Target: NIF system FeS cluster assembly NifU N-terminal domain-containing protein, from the Parcubacteria group.

Target sequence: MSNSSLYRQEILDHARNPRNFGKLQKADASIHEANLSCGDEVTLYLKYKKDTVSEAAFEGRGCILCLAGASMLTEKITGKKINDMKKLKVENILKLFGSQITPSRQKCALLSFEALTKVANKL

Starting minibinder: PVEFRSREHALRQFRRAFEDILYMYEEQGVSEEELEEQLDALEEFYPWIDHGEYRRRYRRLVRRR

The two are predicted to dock like this:
């Protein structure tokens, strides 16, 4: 397989033009996460319809990895069954980046997933 | 619509991204061409930061390999 560069144009596009960016009106769930060491922050918004995530959105400020991660996560979970969303693991999210991320940078990349995990734990 | 808390926050995040790119070159076998493409992309993302010092540091590292 080709080695994918972490800061390739696809990743930068997600950070620069994040999908699903913005507050959801009347979201069914909303969770804020912050990385205290670097100041990145994300708020994840979800709406459900039946057993499905009907809408996913986020707001935030942060590094390329934080914003791209949230952009790709919201794309991945929109339309997904809630039970399938709850089965997502760190490795599923890290695969979206297409290259290895050191443990110290994984916290940035996974900030939105931490928010998702907290939402999932309340369901 | 990339937003940062401050110029300091943005500079910190740029430095971390720069260190990631160096790590990929040193440890993951990313080619010099790919490394340069990523550095160019960072300059587009953070155009207000002076990249000269970071480019000089990168070039010293690559020349010693």
């Amino acid at each position: 397989m080709s080695n994918s560069s972490l800061y390739r144009q696809e990743i930068l596009d997600h950070a620069r033009n994040p999908r699903n960016f913005g507050k959801l009106q009347k979201a069914d769930a909303s969770i804020h996460e912050a990385n205290l060491s670097c100041g990145d922050e994300v708020t994840l918004y979800l709406k459900y319809k039946k057993d499905t995530v009907s809408e996913a959105a986020f707001e935030g400020r942060g590094c390329i990895l934080c914003l791209a991660g949230a952009s790709m996560l919201t794309e991945k979970i929109t339309g997904k069954k809630i039970n399938d969303m709850k089965k997502l693991k760190v490795e599923n999210i890290l695969k979206l980046f297409g290259s290895q991320i050191t443990p110290s940078r994984q916290k940035c990349a996974l900030l939105s997933f931490e928010a998702l995990t907290k939402v999932a734990n309340k369901l | 619509p990339v937003e940062f808390r401050s110029r300091e926050h943005a500079l910190r995040q740029f430095r971390r991204a720069f260190e990631d790119i160096l790590y990929m070159y040193e440890e993951q076998g990313v080619s010099e061409e790919e490394l340069e493409e990523q550095l160019d992309a960072l300059e587009e993302f953070y155009p207000w930061i002076d990249h000269g010092e970071y480019r000089r540091r990168y070039r010293r590292l690559v020349r010693r390999r």

Every structure and every effect on binding described here comes from computation, and none was measured.

## Variant 1: A17N

A17, in the binder's first helix, rests against target Y7. What happens when A17N replaces its methyl group with a polar amide?

Result: The modelled interface deteriorates, and the starting design remains the incumbent. The variant cannot be placed reliably on the target, so its contacts are unknown. Asparagine may be too large or too polar for the space beside Y7.

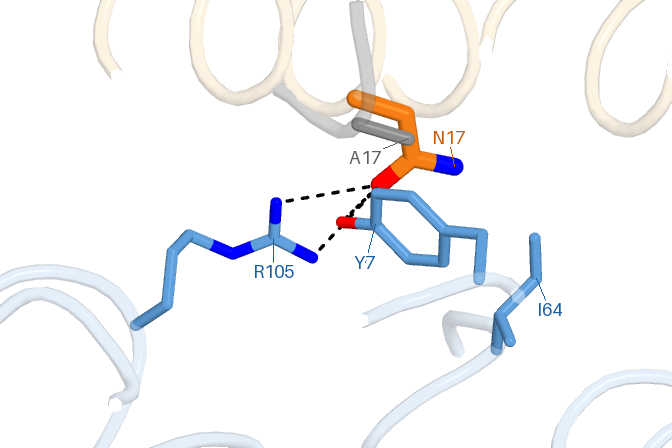
A17N near target Y7, I64 and R105, with the old side chain gray, the new one orange and target residues blue, as in all the close-ups. Dashes in these pictures mark polar contacts in a single prediction; some don't hold up in repeat predictions, and the text doesn't count them.

## Variant 2: Y46L

Binder Y46 lies in a loop just after the second helix and only grazes target I64. How does Y46L, a change from aromatic to aliphatic, affect the interface?

Result: Predicted binding is essentially unchanged, so the incumbent stays. L46 has no consistent contact with the target. Elsewhere, binder H9 loses its contacts with target C38, G39 and D40, while binder V2 gains one with target P18. The tyrosine ring appears to contribute little.

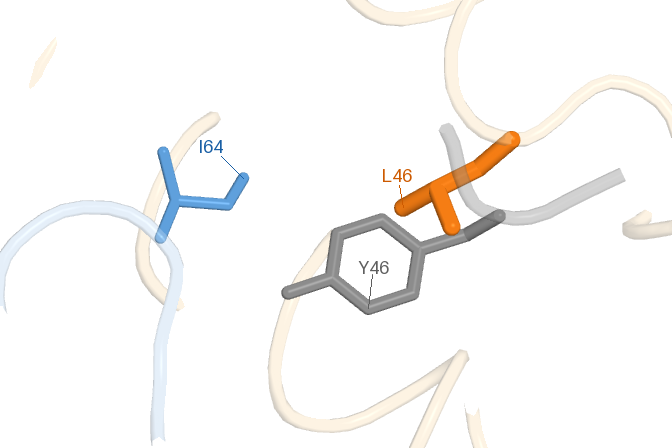
Y46L shown with target I64.

## Variant 3: Q28S

Q28, in the binder's first helix, has only a glancing contact with target Q100. What does shortening it with Q28S do?

Result: The modelled interface holds level, and the substitution is not kept. Serine brushes Q100 much as glutamine did, which suggests a peripheral position where side-chain length matters little.

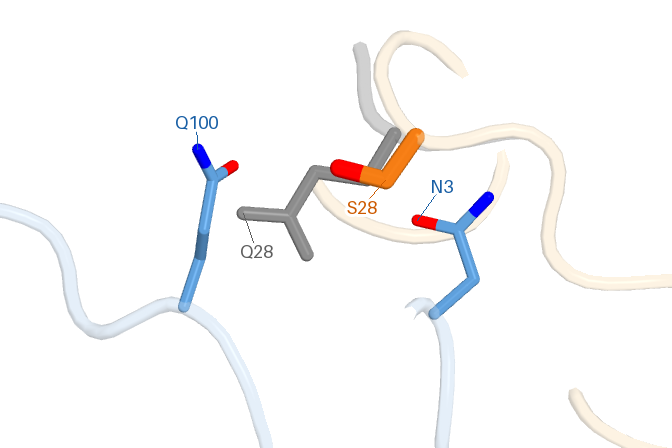
Q28S shown with target N3 and Q100.

## Variant 4: F45D

F45, in the binder's second helix, lies against target A15, R16 and I64. How does the design respond to F45D, which puts a carboxylate in place of the ring?

Result: The substitution is predicted to impair binding and is dropped. No dependable model of the complex emerges. Aspartate could in principle pair with the target's arginine, but it probably cannot replace the broad nonpolar surface that phenylalanine offers to A15 and I64.

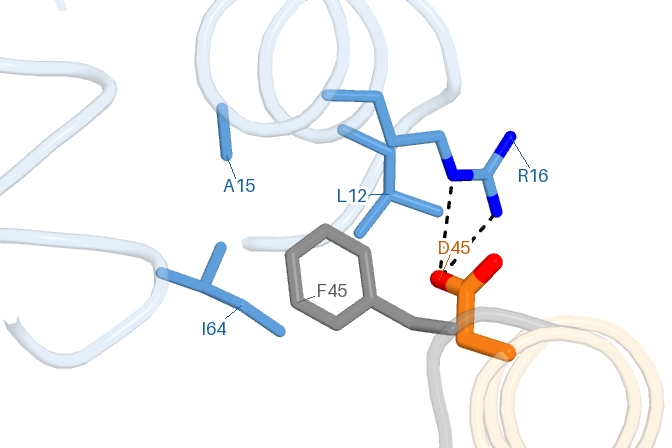
F45D shown with target L12, A15, R16 and I64.

## Variant 5: D20Y

Binder D20, in the first helix, touches target Y7 and R105, forming a hydrogen bond with the tyrosine and a salt bridge with the arginine. What follows from D20Y?

Result: The modelled interface deteriorates, leaving the incumbent in place. The variant's position on the target is uncertain. Tyrosine has no negative charge to offer R105 and needs much more room than aspartate, and either difference could be responsible.

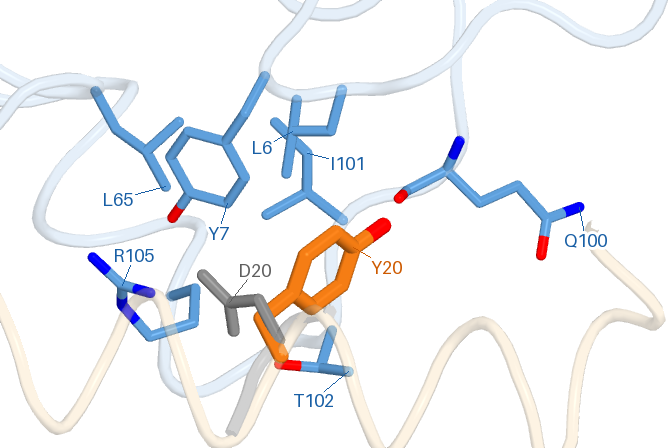
D20Y, with the variant laid onto the earlier design's pose, near target L6, Y7, L65, Q100, T102 and R105.

## Variant 6: A17E

A17E places a longer, negatively charged side chain where the binder's alanine meets target Y7. How does it fare?

Result: Binding is predicted to weaken, so alanine stays. As with asparagine, no trustworthy bound arrangement is found. Both replacements add bulk and polarity together, so these variants cannot say which is the problem.

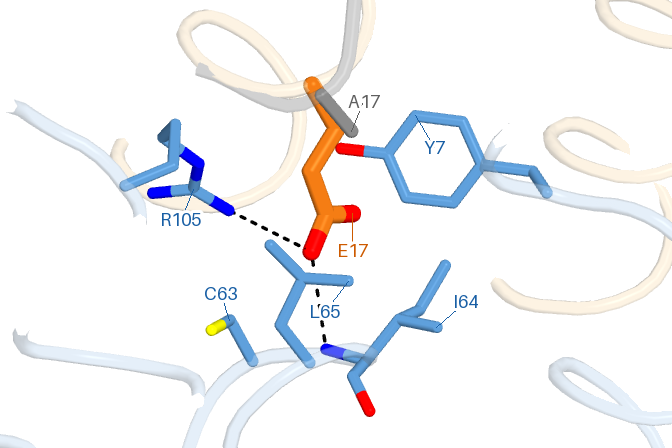
A17E shown with target Y7, C63, I64, L65 and R105.

## Variant 7: E3F

E3, in the binder's N-terminal loop, leans on target R61. What comes of E3F, which trades the acid for an aromatic ring?

Result: The modelled interface improves, and this variant becomes the incumbent. F3 settles against target R16, P18, F21 and L67, and its backbone forms a hydrogen bond with the backbone of target G62. Neighbouring binder F4 gives up its contact with G62. The ring probably helps by covering a largely nonpolar patch that suits it better than glutamate, with the backbone bond steadying the loop.

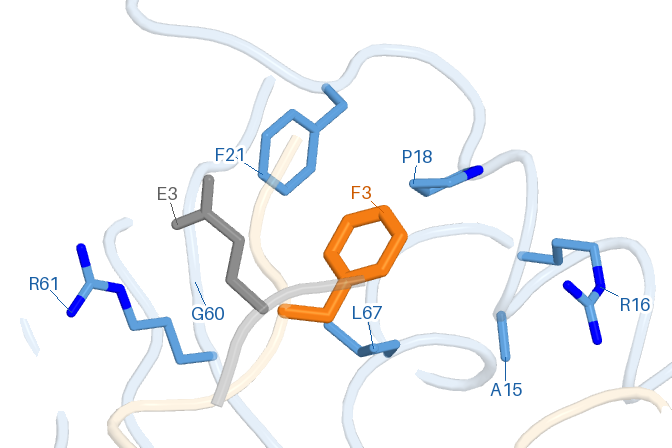
E3F shown with target A15, R16, P18, F21, R61 and L67.

## Variant 8: Y23L

Binder Y23, in the first helix, sits against target T102. What is the effect of the smaller side chain in Y23L?

Result: There is no appreciable change in predicted binding, and the E3F design remains the incumbent. Leucine makes no lasting target contact. Binder E44 gains a salt bridge with target R16, while binder R5 loses one with target E41 and binder R12 loses its hydrogen bond to the target C38 backbone. The T102 contact may be minor, or these shifts may offset each other.

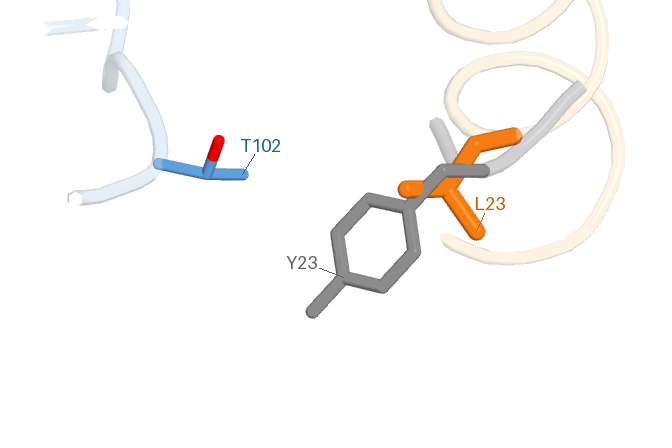
Y23L shown with target T102.

## Variant 9: Q38M

Q38, in the binder's second helix, touches target S5 and forms hydrogen bonds with the backbone of target L6 and Y7. How does Q38M, similar in length but nonpolar, compare?

Result: Q38M is predicted to impair binding and is set aside. Methionine lies against S5 and Y7, but the backbone hydrogen bonds are gone. This target loop seems to need a partner for its polar backbone groups, which the glutamine amide provides.

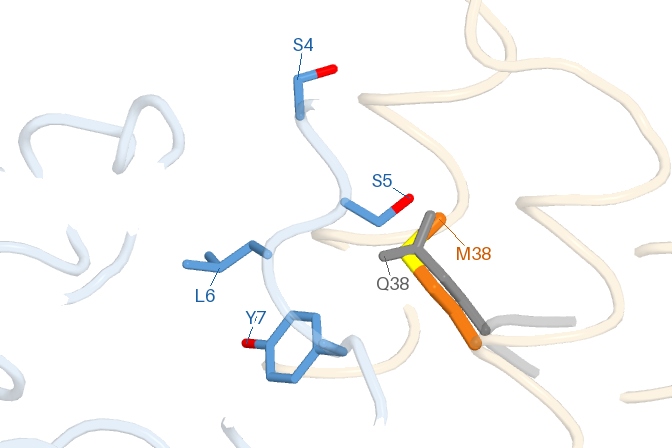
Q38M shown with target S4, S5, L6 and Y7.

## Variant 10: I21K

Binder I21, one helical turn beyond A17, also contacts target Y7. What happens when I21K makes it flexible and positively charged?

Result: The modelled interface deteriorates sharply, and isoleucine is retained. The binder no longer has a well-defined placement. A plausible cause is the cost of bringing a charge into the nonpolar surroundings of the Y7 ring, though lysine might also disturb the binder's own helix packing.

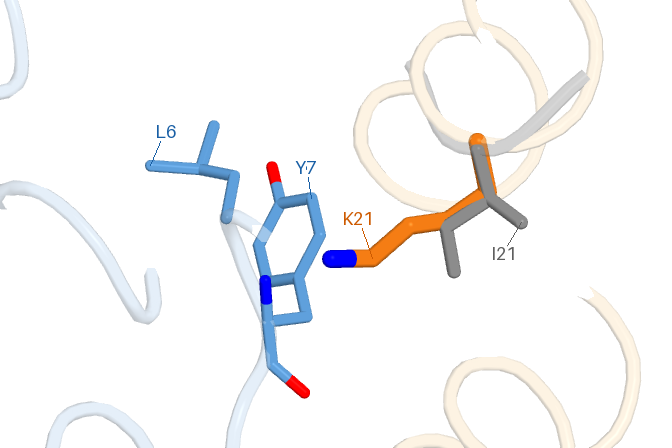
I21K, with the variant laid onto the earlier design's pose, near target L6 and Y7.

## Variant 11: A17M

With A17M, the binder's alanine beside target Y7 becomes a long but nonpolar residue. What does that do?

Result: Predicted binding suffers, and the incumbent stands. Once again, how the variant sits on the target is unresolved. Polarity alone cannot account for the results at this position, and size is the likelier common cause.

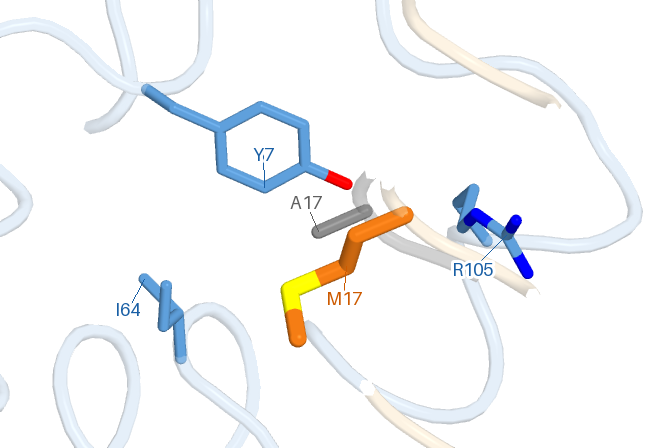
A17M shown with target Y7, I64 and R105.

## Variant 12: M24I

M24, in the binder's first helix, rests on target L6. How does the branched side chain of M24I perform there?

Result: The modelled interface neither improves nor deteriorates, so methionine stays. Isoleucine keeps the L6 contact, and binder R5 picks up a hydrogen bond to the backbone of target G39. L6 appears to accept either shape.

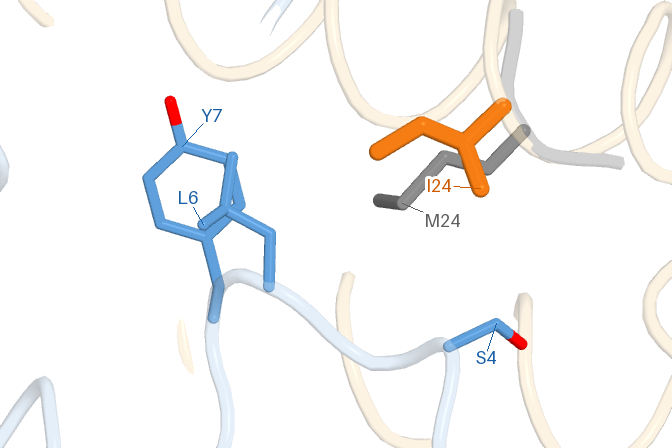
M24I shown with target S4, L6 and Y7.

## Variant 13: A17W

A17W exchanges the binder's small contact with target Y7 for a large indole ring. How does the interface respond?

Result: The substitution is predicted to impair binding and is not adopted. W17 reaches target Y7, L12 and I64, and binder E44 gains a salt bridge with target R16. However, binder I21, M24 and Q38 lose their packing against target Y7, L6 and S5, respectively. Tryptophan seems to push this target loop away from its other partners, consistent with limited room at position 17.

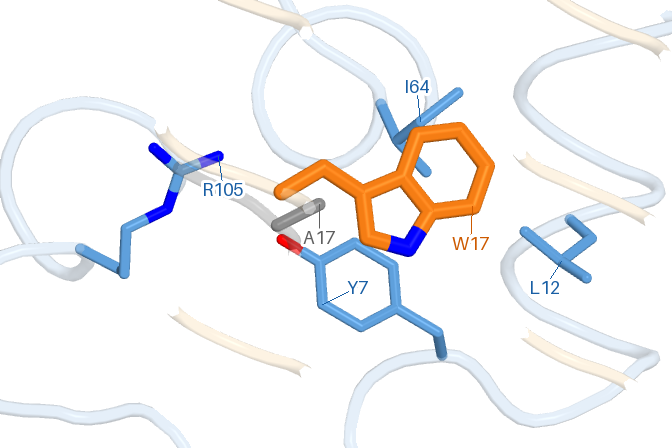
A17W shown with target Y7, L12, I64 and R105.

## Variant 14: A41G

Binder A41, in the second helix, contacts target L12. What happens when A41G removes the side chain altogether?

Result: The modelled interface improves greatly, and the new incumbent carries both E3F and A41G. G41 only skims target Q9, L12 and R16, while binder M24 gains a contact with target Y7. These contacts do not explain so large a gain. Glycine usually destabilizes a helix, but here the missing methyl group may let the two proteins settle more comfortably together.

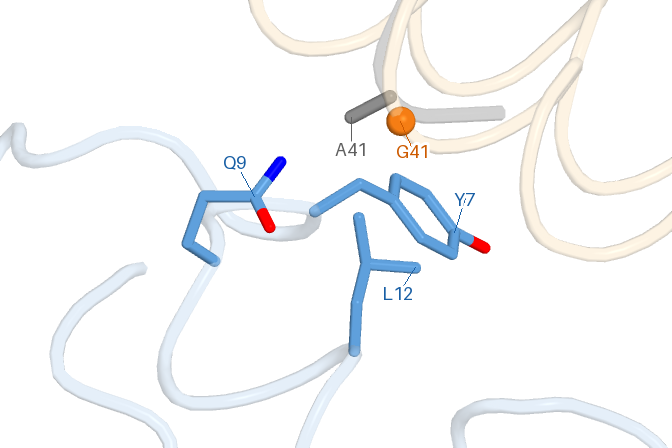
A41G shown with target Y7, Q9 and L12.

## Variant 15: Q38L

In the incumbent, binder Q38 touches target S5 and Y7 and forms hydrogen bonds with S5 and with the backbone of L6 and Y7. What does the branched, nonpolar side chain of Q38L bring?

Result: The modelled interface deteriorates, so glutamine is kept. Leucine still touches S5 and Y7 but makes none of the hydrogen bonds, and binder M24 exchanges its contact with Y7 for one with S5. Together with Q38M, this suggests that nonpolar contact cannot stand in for the amide.

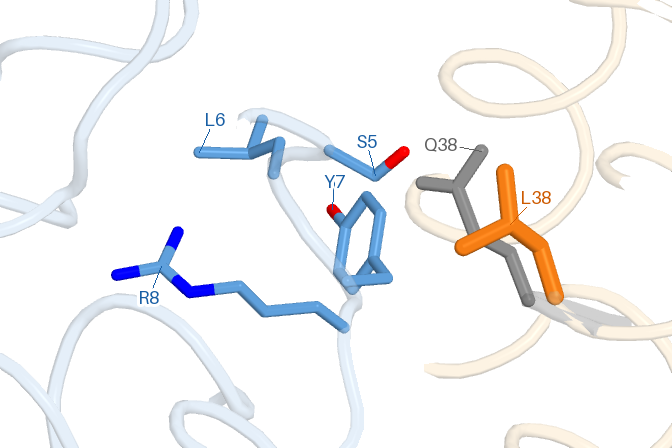
Q38L shown with target S5, L6, Y7 and R8.

## Variant 16: F3A

Binder F3 now lies against target P18, F21 and L67, with a backbone hydrogen bond to target G62. What is the effect of trimming it with F3A?

Result: F3A is predicted to impair binding, and phenylalanine stays. Alanine makes only faint contact with target G60, R61 and G62. The backbone bond disappears too, although alanine has the same backbone groups, so the ring probably holds the loop in position. This supports the view that E3F helps by adding the ring, beyond simply removing a charge.

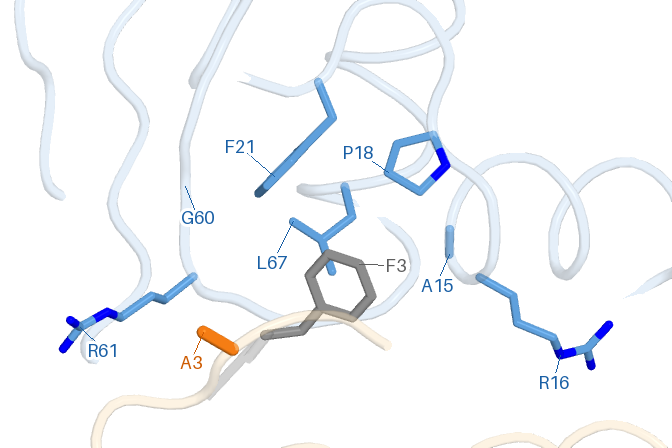
F3A shown with target A15, P18, F21, G60, R61 and L67.

## Variant 17: M24E

Binder M24 contacts target L6 and Y7 in the incumbent. How does M24E, which introduces a negative charge, compare?

Result: Predicted binding stays about where it was, and the substitution is not carried forward. Glutamate lies against target S5 and L6 and forms a hydrogen bond with the L6 backbone. The contact with Y7 is lost, as is the hydrogen bond from binder E34 to target S5. Gains and losses may balance, and the position evidently tolerates varied chemistry.

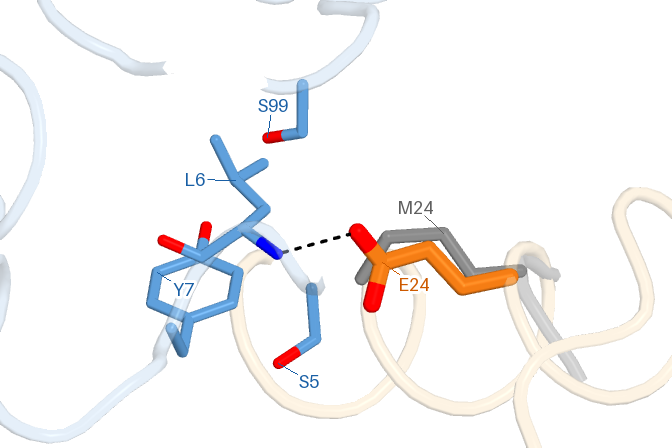
M24E shown with target S5, L6, Y7 and S99.

## Variant 18: F45S

Binder F45 still covers target A15, R16 and I64. What follows when F45S makes it small and polar, without a charge?

Result: The modelled interface deteriorates severely, and the incumbent is unchanged. S45 has only a hydrogen bond from its backbone to target R16. Farther away, binder R5 and H9 lose contact with target G39, and H9 loses its hydrogen bond to target D40. Since serine and aspartate both fare poorly, loss of the large nonpolar ring is the likely shared cause.

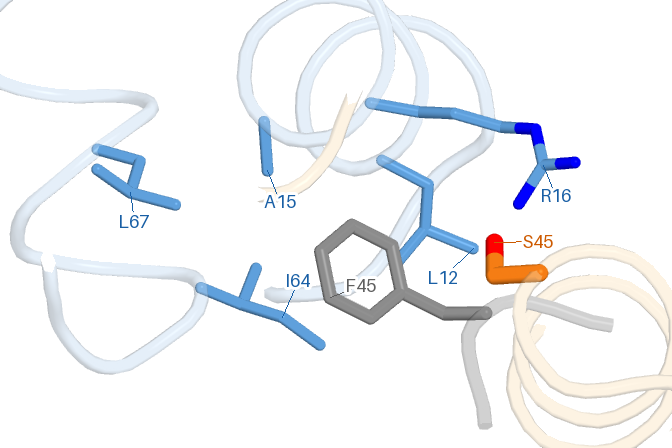
F45S shown with target L12, A15, R16, I64 and L67.

## Variant 19: Q13L

Q13, in the binder's first helix, forms a hydrogen bond with target D40 and touches target C63. What happens when Q13L replaces the amide with a nonpolar branch?

Result: Q13L is predicted to improve binding and joins the incumbent. Leucine nestles against target G62 and C63, and binder L42 gains a contact with target Y7. The gain comes even though binder L13 and H9 make no hydrogen bond to D40, binder R16 loses its packing against target R105, and binder R5 approaches the like charge of target R61. A nonpolar fit over G62 and C63 may be worth more than polar bonds to D40, which must compete with water.

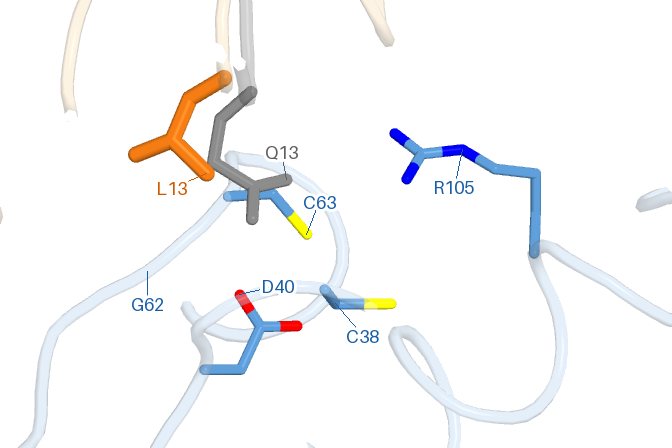
Q13L shown with target C38, D40, G62, C63 and R105.

## The final design

The best design combines E3F, Q13L and A41G. Its interface is modelled with confidence, and its predicted binding is far better than that of the starting design.

Final sequence: PVFFRSREHALRLFRRAFEDILYMYEEQGVSEEELEEQLDGLEEFYPWIDHGEYRRRYRRLVRRR

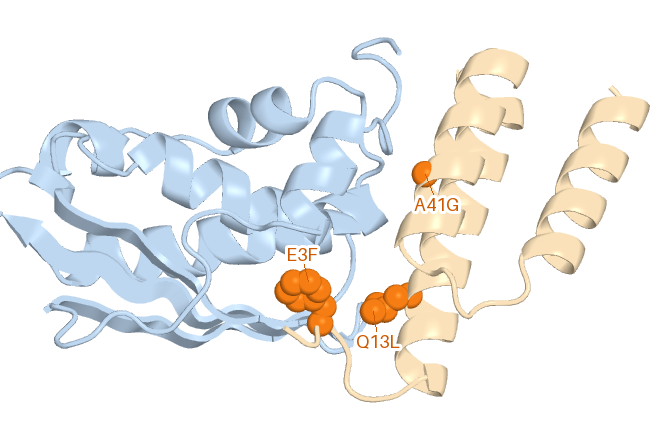
The whole final complex, with the target pale blue, the binder pale orange and the side chains that differ from the start as orange spheres.

## What this target wants from a binder

The predictions favor large nonpolar side chains at two binder positions: phenylalanine at 3, against target P18, F21 and L67, and phenylalanine at 45, against target A15, R16 and I64. Small or polar residues do worse at both. Over target G62 and C63, leucine at binder position 13 is preferred to glutamine.

Around target Y7, the models favor a precise mix of polar and nonpolar partners. Binder Q38 supplies an amide for the backbone of L6 and Y7, and binder D20 supplies a carboxylate for Y7 and R105. Nonpolar replacements at 38, tyrosine at 20 and lysine in place of binder I21 are best avoided.

Two binder positions are predicted to do best when small. Alanine at 17 outperforms every larger residue tried, even one that touches more of the target, and glycine at 41, near target L12, does far better than alanine. Binder positions 23, 24, 28 and 46 accept the substitutions tried with little change in predicted binding, which makes them the likeliest places to vary the sequence.